Substitutions in an antibody Fv against a Tannerella HicB family protein

A tryptophan, flanked by a phenylalanine and a tyrosine on a surface of beta strands, is the most distinctive residue of this site on the target, a HicB family protein from Tannerella. The binder is an antibody Fv. All structures and outcomes here are computed, reflecting predicted interface quality with no experiment behind them.

Target sequence: MTQIEIILERSKDFWWAYSTNVEGINGGGETEEAARREVLQCIELQKELGNLSAHETYKPVFHYAAVELCAY

Starting design: VH: QVQLQQSGPRLVRPSQTLSLTCAISGDILDKPGVYWSWIRQSPSRGLEWLGRTPRKSSGPNDYAVSVKSRITVNPDTSRNQFTLQLNSVTPEDTALYYCARAKKEGPLFILDYWGQGTLVTVSS VL: QSALTQPASVSGSPGQSITISCTGTSSYVGRYGFVTWYQQHPDKAPKVLLYYNTLRESGVSSRFSGSKSGNTASLTISGLQAEDQADYHCSSLNRYINFVFGGGTKLTVL

Predicted starting complex, target first:
Amino acid sequence: MTQIEIILERSKDFWWAYSTNVEGINGGGETEEAARREVLQCIELQKELGNLSAHETYKPVFHYAAVELCAY
Amino acid sequence: QVQLQQSGPRLVRPSQTLSLTCAISGDILDKPGVYWSWIRQSPSRGLEWLGRTPRKSSGPNDYAVSVKSRITVNPDTSRNQFTLQLNSVTPEDTALYYCARAKKEGPLFILDYWGQGTLVTVSS
Amino acid sequence: QSALTQPASVSGSPGQSITISCTGTSSYVGRYGFVTWYQQHPDKAPKVLLYYNTLRESGVSSRFSGSKSGNTASLTISGLQAEDQADYHCSSLNRYINFVFGGGTKLTVL
């Protein structure tokens, strides 16, 4: 079982979801739930494209990003 | 307000080194979430990203492949500036040179502040 | 050739809508790629308009909108105005976080 580390980050009324350890795993949306859903769909797409193994189980692990004072 | 002020010579002879400086005001060179970059623009190639300040040590992706053997981008935190050095120039290096900030937005980097541009001519 | 292809020029009349295309591979524009659009007036540095294909930078008019279909990203300018006459560049990051630019599109407002 391979863990995919995913950062959830809010900026400018938009939510980002992106992996720090697996390239090409990104998502976003106007809500946290939409960002979570999109990044999970991105994992499935990468399996279909052959960039991730279709036969391996991947566990997404979500973390919230620290807020940057200059960004807000 | 972030401002990038460029300086350096505008005429360089073939085989010499092109050197440009970008001074930063309203921001700090050594902070997380940004890279400081050089871009050039010419009629034949359009906009062309050249490279960025390395973090702790040079990485394989800090410089564009087309110039990787000839380019160095050096940060100077004490003066809050960074430099471009491009060795062994030819007339093909004639272009309008920009420095720019590459700011992180989620998984992306965006060139959100640019210097005024320096037209460098490489000619005998 | 360039990893991102734009038309060399487009034109439109005031009040009309125009669309500028940016076509690349799936890694630059498709599901991997996130296109950023820059506007550049004569003798000025580029200014960011849109990022993440569709998000507007602060202070950018809602007349500027973006979309993506397949390997083509599009910038649409509605209610065309004289000050929209400029060069427009699409950009994307390659897999190694290096910027790639299209050849640019000159917009003429007739």
């Amino acid at each position: 079982m391979t863990q995919i580390e995913i950062i959830l980050e809010r900026s400018k009324d938009f939510w980002w979801a992106y992996s720090t350890n697996v390239e090409g795993i990104n998502g976003g949306g106007e809500t946290e739930e939409a960002a979570r859903r999109e990044v999970l769909q991105c994992i499935e797409l990468q399996k279909e494209l052959g960039n991730l193994s279709a036969h391996e189980t991947y566990k997404p692990v979500f973390h919230y990003a620290a807020v940057e004072l200059c960004a807000y | 307000q972030v401002q990038l002020q460029q300086s350096g010579p505008r005429l360089v002879r073939p085989s010499q080194t092109l050197s440009l400086t970008c001074a930063i005001s309203g921001d700090i060179l050594d902070k997380p979430g940004v890279y400081w970059s050089w871009i050039r623009q010419s009629p034949s190639r359009g906009l062309e990203w050249l490279g960025r300040t390395p973090r702790k040590s040079s990485g394989p992706n800090d410089y564009a492949v087309s110039v990787k053997s000839r380019i160095t981008v050096n940060p100077d935190t004490s003066r809050n500036q960074f430099t471009l050095q491009l060795n062994s120039v030819t007339p093909e290096d004639t272009a309008l040179y920009y420095c720019a900030r590459a700011k992180k937005e989620g998984p992306l980097f965006i060139l959100d502040y640019w210097g005024q541009g320096t037209l460098v001519t490489v000619s005998s | 050739q360039s990893a991102l292809t734009q038309p060399a020029s487009v034109s439109g009349s005031p009040g009309q809508s125009i669309t500028i295309s940016c076509t690349g591979t799936s890694s630059y524009v498709g599901r991997y790629g996130f296109v950023t659009w820059y506007q550049q007036h004569p003798d000025k540095a580029p200014k960011v308009l849109l990022y993440y294909n569709t998000l507007r930078e602060s202070g950018v008019s809602s007349r500027f909108s973006g979309s993506k279909s397949g390997n083509t990203a599009s910038l649409t300018i509605s209610g065309l105005q004289a000050e929209d006459q400029a060069d427009y560049h699409c950009s994307s990051l390659n897999r190694y976080i290096n910027f790639v630019f299209g050849g640019g599109t000159k917009l003429t407002v007739l």

Numbering runs sequentially along each chain and follows no antibody scheme. The tryptophan is target W16, and its neighbors are F14 and Y18. Heavy-chain CDR-H3 approaches from the Y18 side and light-chain CDR-L2 from the F14 side. Each variant is made from and compared with the current lead, initially the starting design.

The first variant changes G to N at light-chain position 33 and F to H at 34, both in CDR-L1. The glycine has no steady target contact, while the phenylalanine rests against target N26. Predicted affinity is higher, and this becomes the current lead. Light-chain N33 gains no contact, H34 only grazes the target asparagine, and light-chain Y32 leaves target G24. These contacts do not explain the gain.

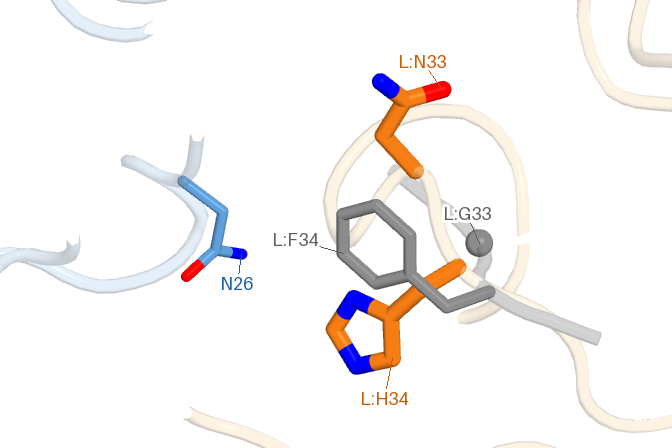
Light-chain F to H at 34 and G to N at 33 near target N26, with old side chains gray, new ones orange and target residues blue. These views use one predicted model apiece and draw its polar contacts as dashes; only those that persist from model to model count as bonds in the text.

The next variant has L to I at light-chain position 55 and R to M at 95. The leucine lies against target F14 and W16, and the CDR-L3 arginine forms a salt bridge with target E23. The variant is predicted to bind more weakly and is dropped. Both new residues keep the same partners, but the salt bridge is gone and the binder shifts. Either the lost charge or isoleucine's different branching could be responsible.

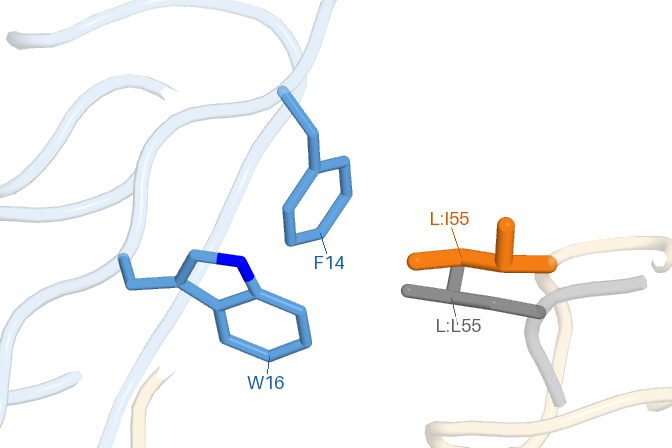
Light-chain L to I at 55, with target F14 and W16.

Four light-chain substitutions come together: G to R at position 30, N to G at 53, T to Y at 54 and Y to S at 96. None of the old residues touches the target steadily. The combination outperforms in silico and becomes the current lead. Of the new residues, only Y54 reaches the target, brushing its F14. Elsewhere, light-chain H34 now packs against target N26 and hydrogen-bonds to it. The loops may be better seated, though no single substitution can take the credit.

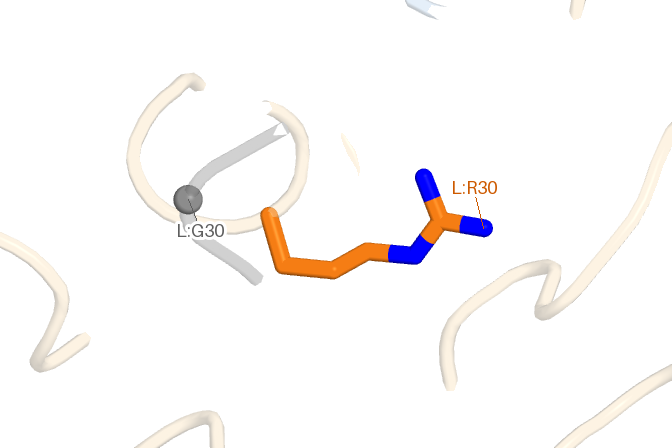
Light-chain G to R at 30, with no target residue near enough to draw.

Another variant changes Y to M at light-chain position 28, which has no steady contact, and Y to I at 54, which lightly touches target F14. It is disfavored by the calculation, so both tyrosines stay. Neither new residue engages the target, and light-chain H34 loses its hydrogen bond to target N26. An aromatic ring beside target F14 may be useful, or position 28 may help shape CDR-L1.

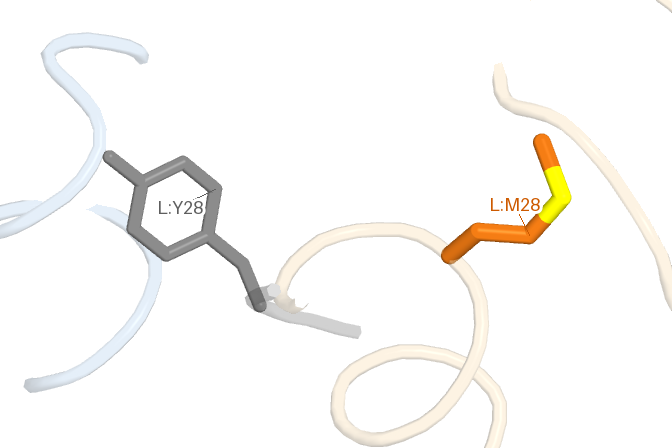
Light-chain Y to M at 28, with the old binder laid onto the new pose and no target residue close enough to show.

G to K at heavy-chain position 106 is combined with light-chain Y to N at 28, Y to F at 52 and L to F at 55. The glycine skims target E9, W16 and Y18, and position 28 has no partner. Light-chain Y52 and L55 both cover target F14 and W16, and that tyrosine also hydrogen-bonds to target E38 and the backbone of G28. Predicted affinity is far lower, and the current lead stands. No reliable pose emerges, so the new contacts are unknown. Crowding by larger side chains and loss of the hydroxyl at 52 are both plausible causes.

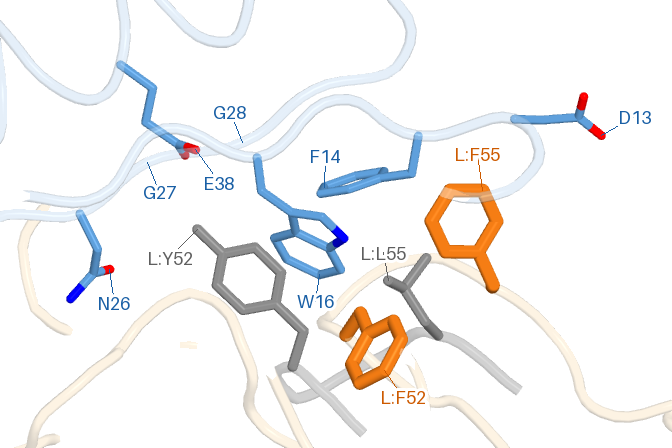
Light-chain Y to F at 52 and L to F at 55, with target residues including F14, W16, G28 and E38.

The following variant has K to M at heavy-chain position 31, with light-chain Y to H at 28, Y to N at 52 and N to R at 94. Y52 has the contacts just described, N94 grazes target E23, and the others have no steady partner. It underperforms in silico and is set aside. Only light-chain N52 touches the target, keeping W16 but losing F14, G28 and E38. Asparagine is probably too short to span that patch.

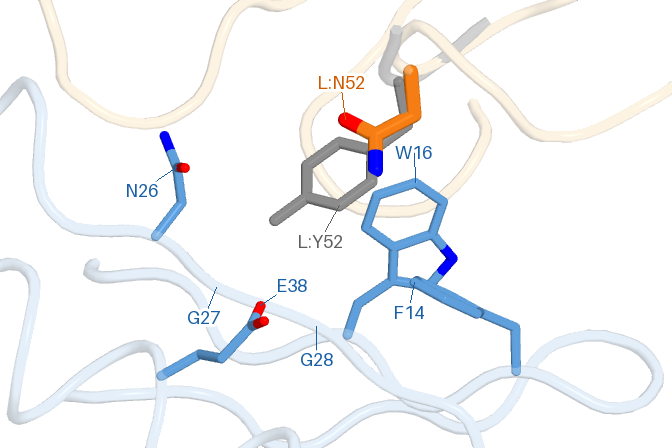
Light-chain Y to N at 52, with target F14, W16, N26, G27, G28 and E38.

P to V at heavy-chain position 107 is paired with H to S at light-chain position 34. The proline nestles among target W16, Y18 and N26, and the histidine hydrogen-bonds to that same asparagine. The pair is predicted to destabilize the complex severely and is not kept. The binder cannot be placed with confidence. Proline both stiffens a loop and stacks well on aromatic rings, so its loss is a reasonable suspect, although the serine may contribute.

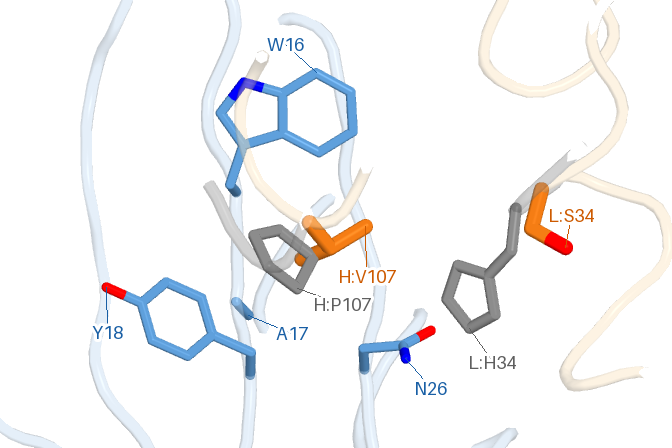
Heavy-chain P to V at 107 and light-chain H to S at 34, with target W16, A17, Y18 and N26.

A light-chain variant changes R to T at position 31, Y to W at 51, Y to F at 52 and L to I at 55. The arginine leans on target L45, framework Y51 on target W16, and the other two on target F14 and W16, with Y52 adding its hydrogen bonds. The variant is predicted to bind far more weakly and is discarded. It has no dependable pose to inspect, but reshaping so much of the surface around target W16 may spoil the fit.

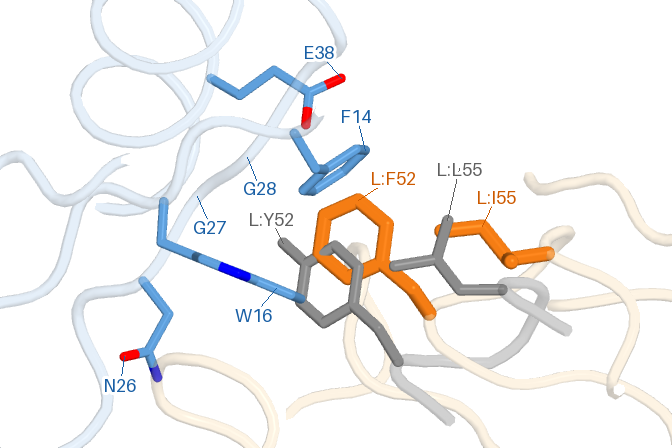
Light-chain Y to F at 52 and L to I at 55, with target F14, W16, N26, G27, G28 and E38.

Within CDR-L2, Y to F at light-chain position 52 is next joined by Y to N at 54. The first tyrosine links the target's aromatic patch to its G28 and E38, while the second just reaches target F14. The calculation strongly disfavors the pair, leaving the current lead in place. Again the pose is uncertain. Phenylalanine keeps the ring but cannot make side-chain hydrogen bonds, which suggests that the hydroxyl matters. That cannot be the whole explanation, since the variant with asparagine at 52 loses those bonds at a smaller cost.

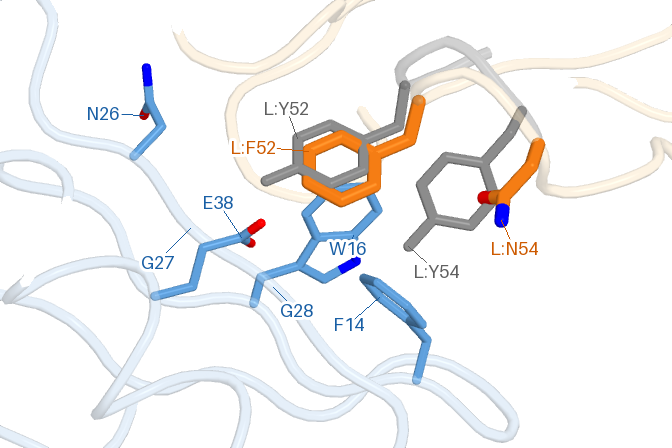
Light-chain Y to F at 52 and Y to N at 54, with target residues including F14, W16 and E38.

E to S at heavy-chain position 105 comes with light-chain Y to R at 28, V to W at 29 and Y to R at 52. The glutamate hydrogen-bonds to target S11 and W16 and lies against target K12. Y52 holds its usual partners, and positions 28 and 29 have none. This variant underperforms by a wide margin in silico and is dropped. No trustworthy pose results, perhaps because both chains give up hydrogen-bonding residues at once.

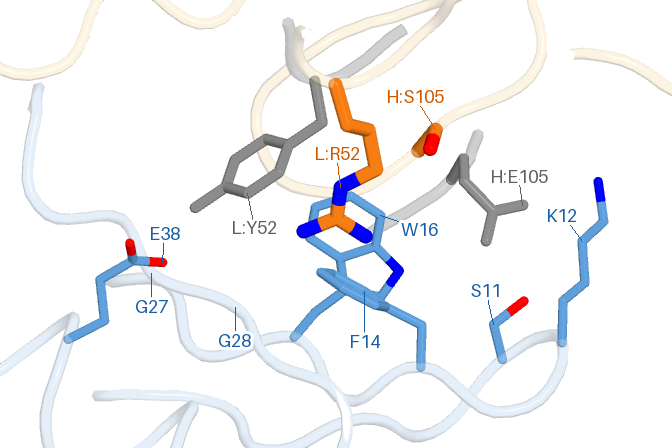
Light-chain Y to R at 52 and heavy-chain E to S at 105, laid onto the earlier design's pose, with target residues including S11, K12, W16 and E38.

A further variant changes E to W at heavy-chain position 105, facing target S11, K12 and W16, and V to Q at light-chain position 29, which has no steady contact. Predicted affinity is much lower, and neither substitution is carried forward. The new tryptophan touches only target K12, and the glutamine finds no partner. A bulky neutral ring probably cannot replace a carboxylate that accepts hydrogen bonds beside a lysine.

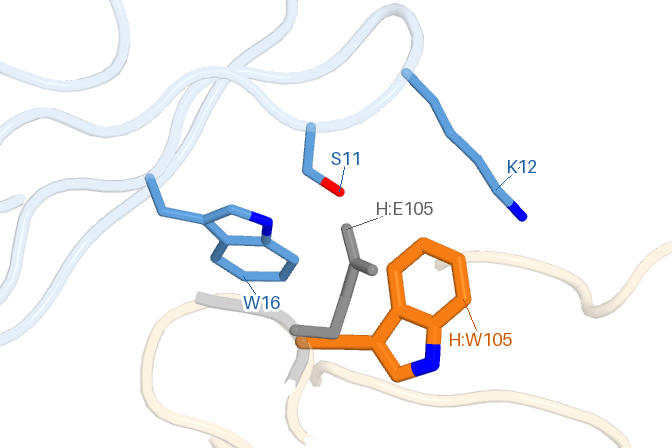
Heavy-chain E to W at 105, with target S11, K12 and W16.

In CDR-H3, G to R at heavy-chain position 106 accompanies P to S at 107. The glycine lightly touches target E9, W16 and Y18, and the proline sits against target W16, Y18 and N26. The pair is predicted to destabilize the complex greatly and is rejected. The binder adopts a different pose, in which the arginine forms a salt bridge with target E9 and lies on W16 and Y18. The serine hydrogen-bonds to the target backbone at G24 and I25, and through its own backbone to target N26. These additions apparently cannot make up for the fit of the compact glycine and proline.

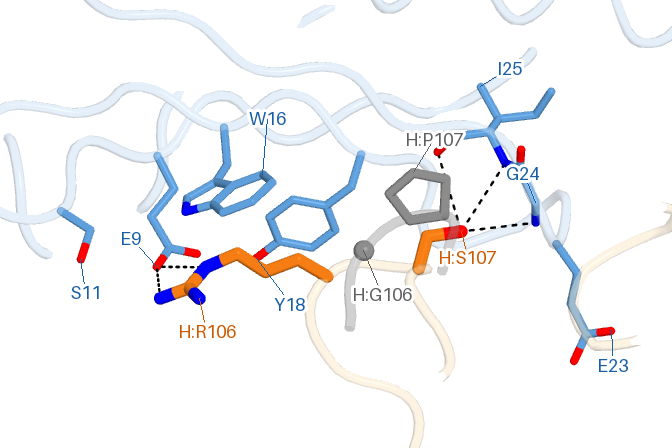
Heavy-chain G to R at 106 and P to S at 107, with the old binder laid onto the new pose and target residues including E9, W16, Y18, G24 and I25.

K to E at heavy-chain position 103 is tried with H to T at light-chain position 34. The lysine has no steady contact, while the histidine packs against target N26 and hydrogen-bonds to it. The variant is predicted to bind more tightly and becomes the current lead. The glutamate finds no partner and the threonine only grazes target N26, so that hydrogen bond appears dispensable. Light-chain R30 now reaches target L45. A smaller residue at 34 may let CDR-L1 settle toward the target helix, though the charge reversal could also contribute.

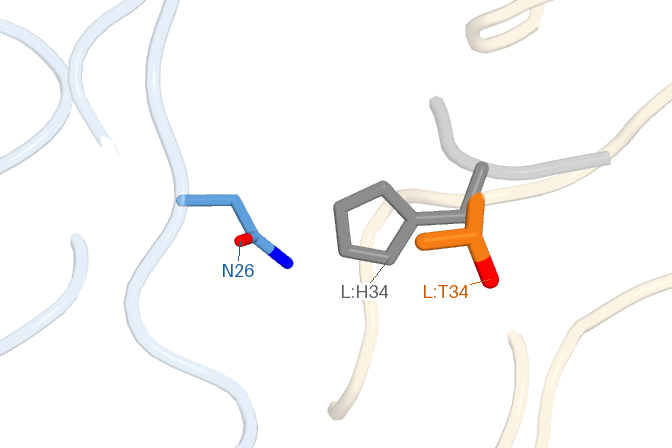
Light-chain H to T at 34, with target N26.

Y to R at light-chain position 52 is combined with S to R at 96. The tyrosine now covers target F14, W16, G27 and G28 and hydrogen-bonds to E38, while the serine brushes target E23. The variant is heavily disfavored by the calculation and is not kept. Light-chain R52 retains only the aromatic partners, and R96 has none. The pose shifts: light-chain Y32 gains target G27, but light-chain L55 loses target F14 and W16, and heavy-chain P107 loses target N26. Arginine forms no salt bridge with target E38 and probably fits the flat glycine surface less well than a ring.

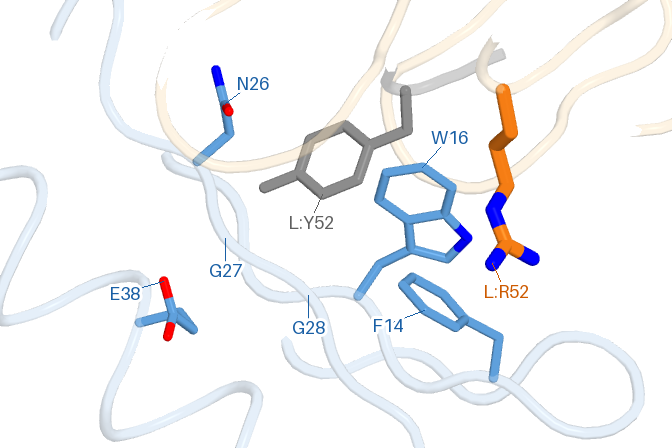
Light-chain Y to R at 52, with target F14, W16, N26, G27, G28 and E38.

G to V at heavy-chain position 106 is paired with Y to L at light-chain position 32. Both old residues make only glancing contact, the glycine with target E9, W16 and Y18 and the tyrosine with target N26. Predicted affinity is far lower, and the current lead stays. The binder has no reliable placement. A branched valine may crowd the target's rings or prevent a backbone shape that glycine allows, but its effect cannot be separated from the leucine's.

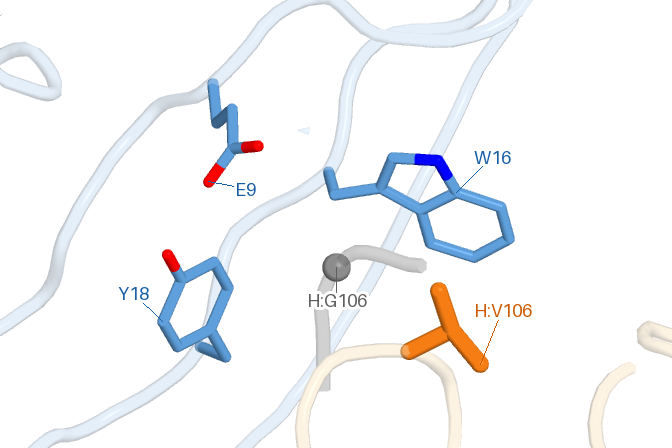
Heavy-chain G to V at 106, with target E9, W16 and Y18.

The best design overall carries heavy-chain E103 and light-chain R30, N33, T34, G53, Y54 and S96. It is predicted to bind far more tightly than the starting design, and its interface is modelled with confidence.

Final design: VH: QVQLQQSGPRLVRPSQTLSLTCAISGDILDKPGVYWSWIRQSPSRGLEWLGRTPRKSSGPNDYAVSVKSRITVNPDTSRNQFTLQLNSVTPEDTALYYCARAEKEGPLFILDYWGQGTLVTVSS VL: QSALTQPASVSGSPGQSITISCTGTSSYVRRYNTVTWYQQHPDKAPKVLLYYGYLRESGVSSRFSGSKSGNTASLTISGLQAEDQADYHCSSLNRSINFVFGGGTKLTVL

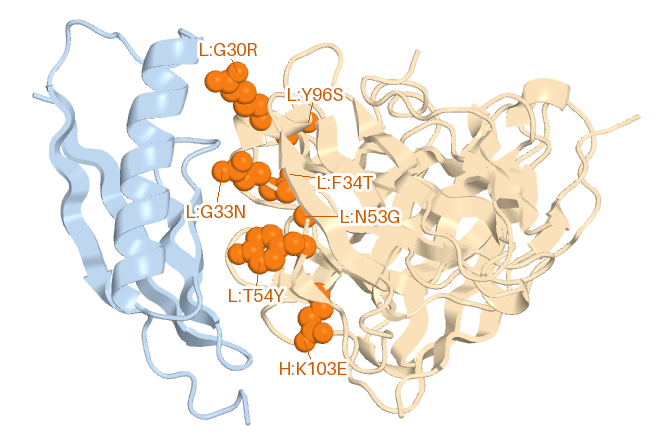
The whole final complex, with the target pale blue, the binder pale orange and side chains that differ from the start as orange spheres.

The predictions favor a binder that encloses target W16 with both chains, although each position's role is inferred from grouped substitutions. On the heavy chain, they favor a lysine at 104 to pair with target E9 and hydrogen-bond to Y18, and a glutamate at 105 for target S11, K12 and W16. A glycine at 106 and a proline at 107 complete that loop, with the proline against target W16, Y18 and N26.

On the light chain, they favor a tyrosine at 52, whose ring covers target F14, W16, G27 and G28 and whose hydroxyl can reach E38. A leucine at 55 and an aromatic residue at 54 extend the cover over target F14. In the final model, an arginine at 30 lies along target L45 and L49 and forms a salt bridge with E48, while position 34 accepts histidine or threonine. The predictions argue against replacing light-chain Y52, even with phenylalanine, and against removing the acid at heavy-chain 105, enlarging heavy-chain G106 or giving up heavy-chain P107.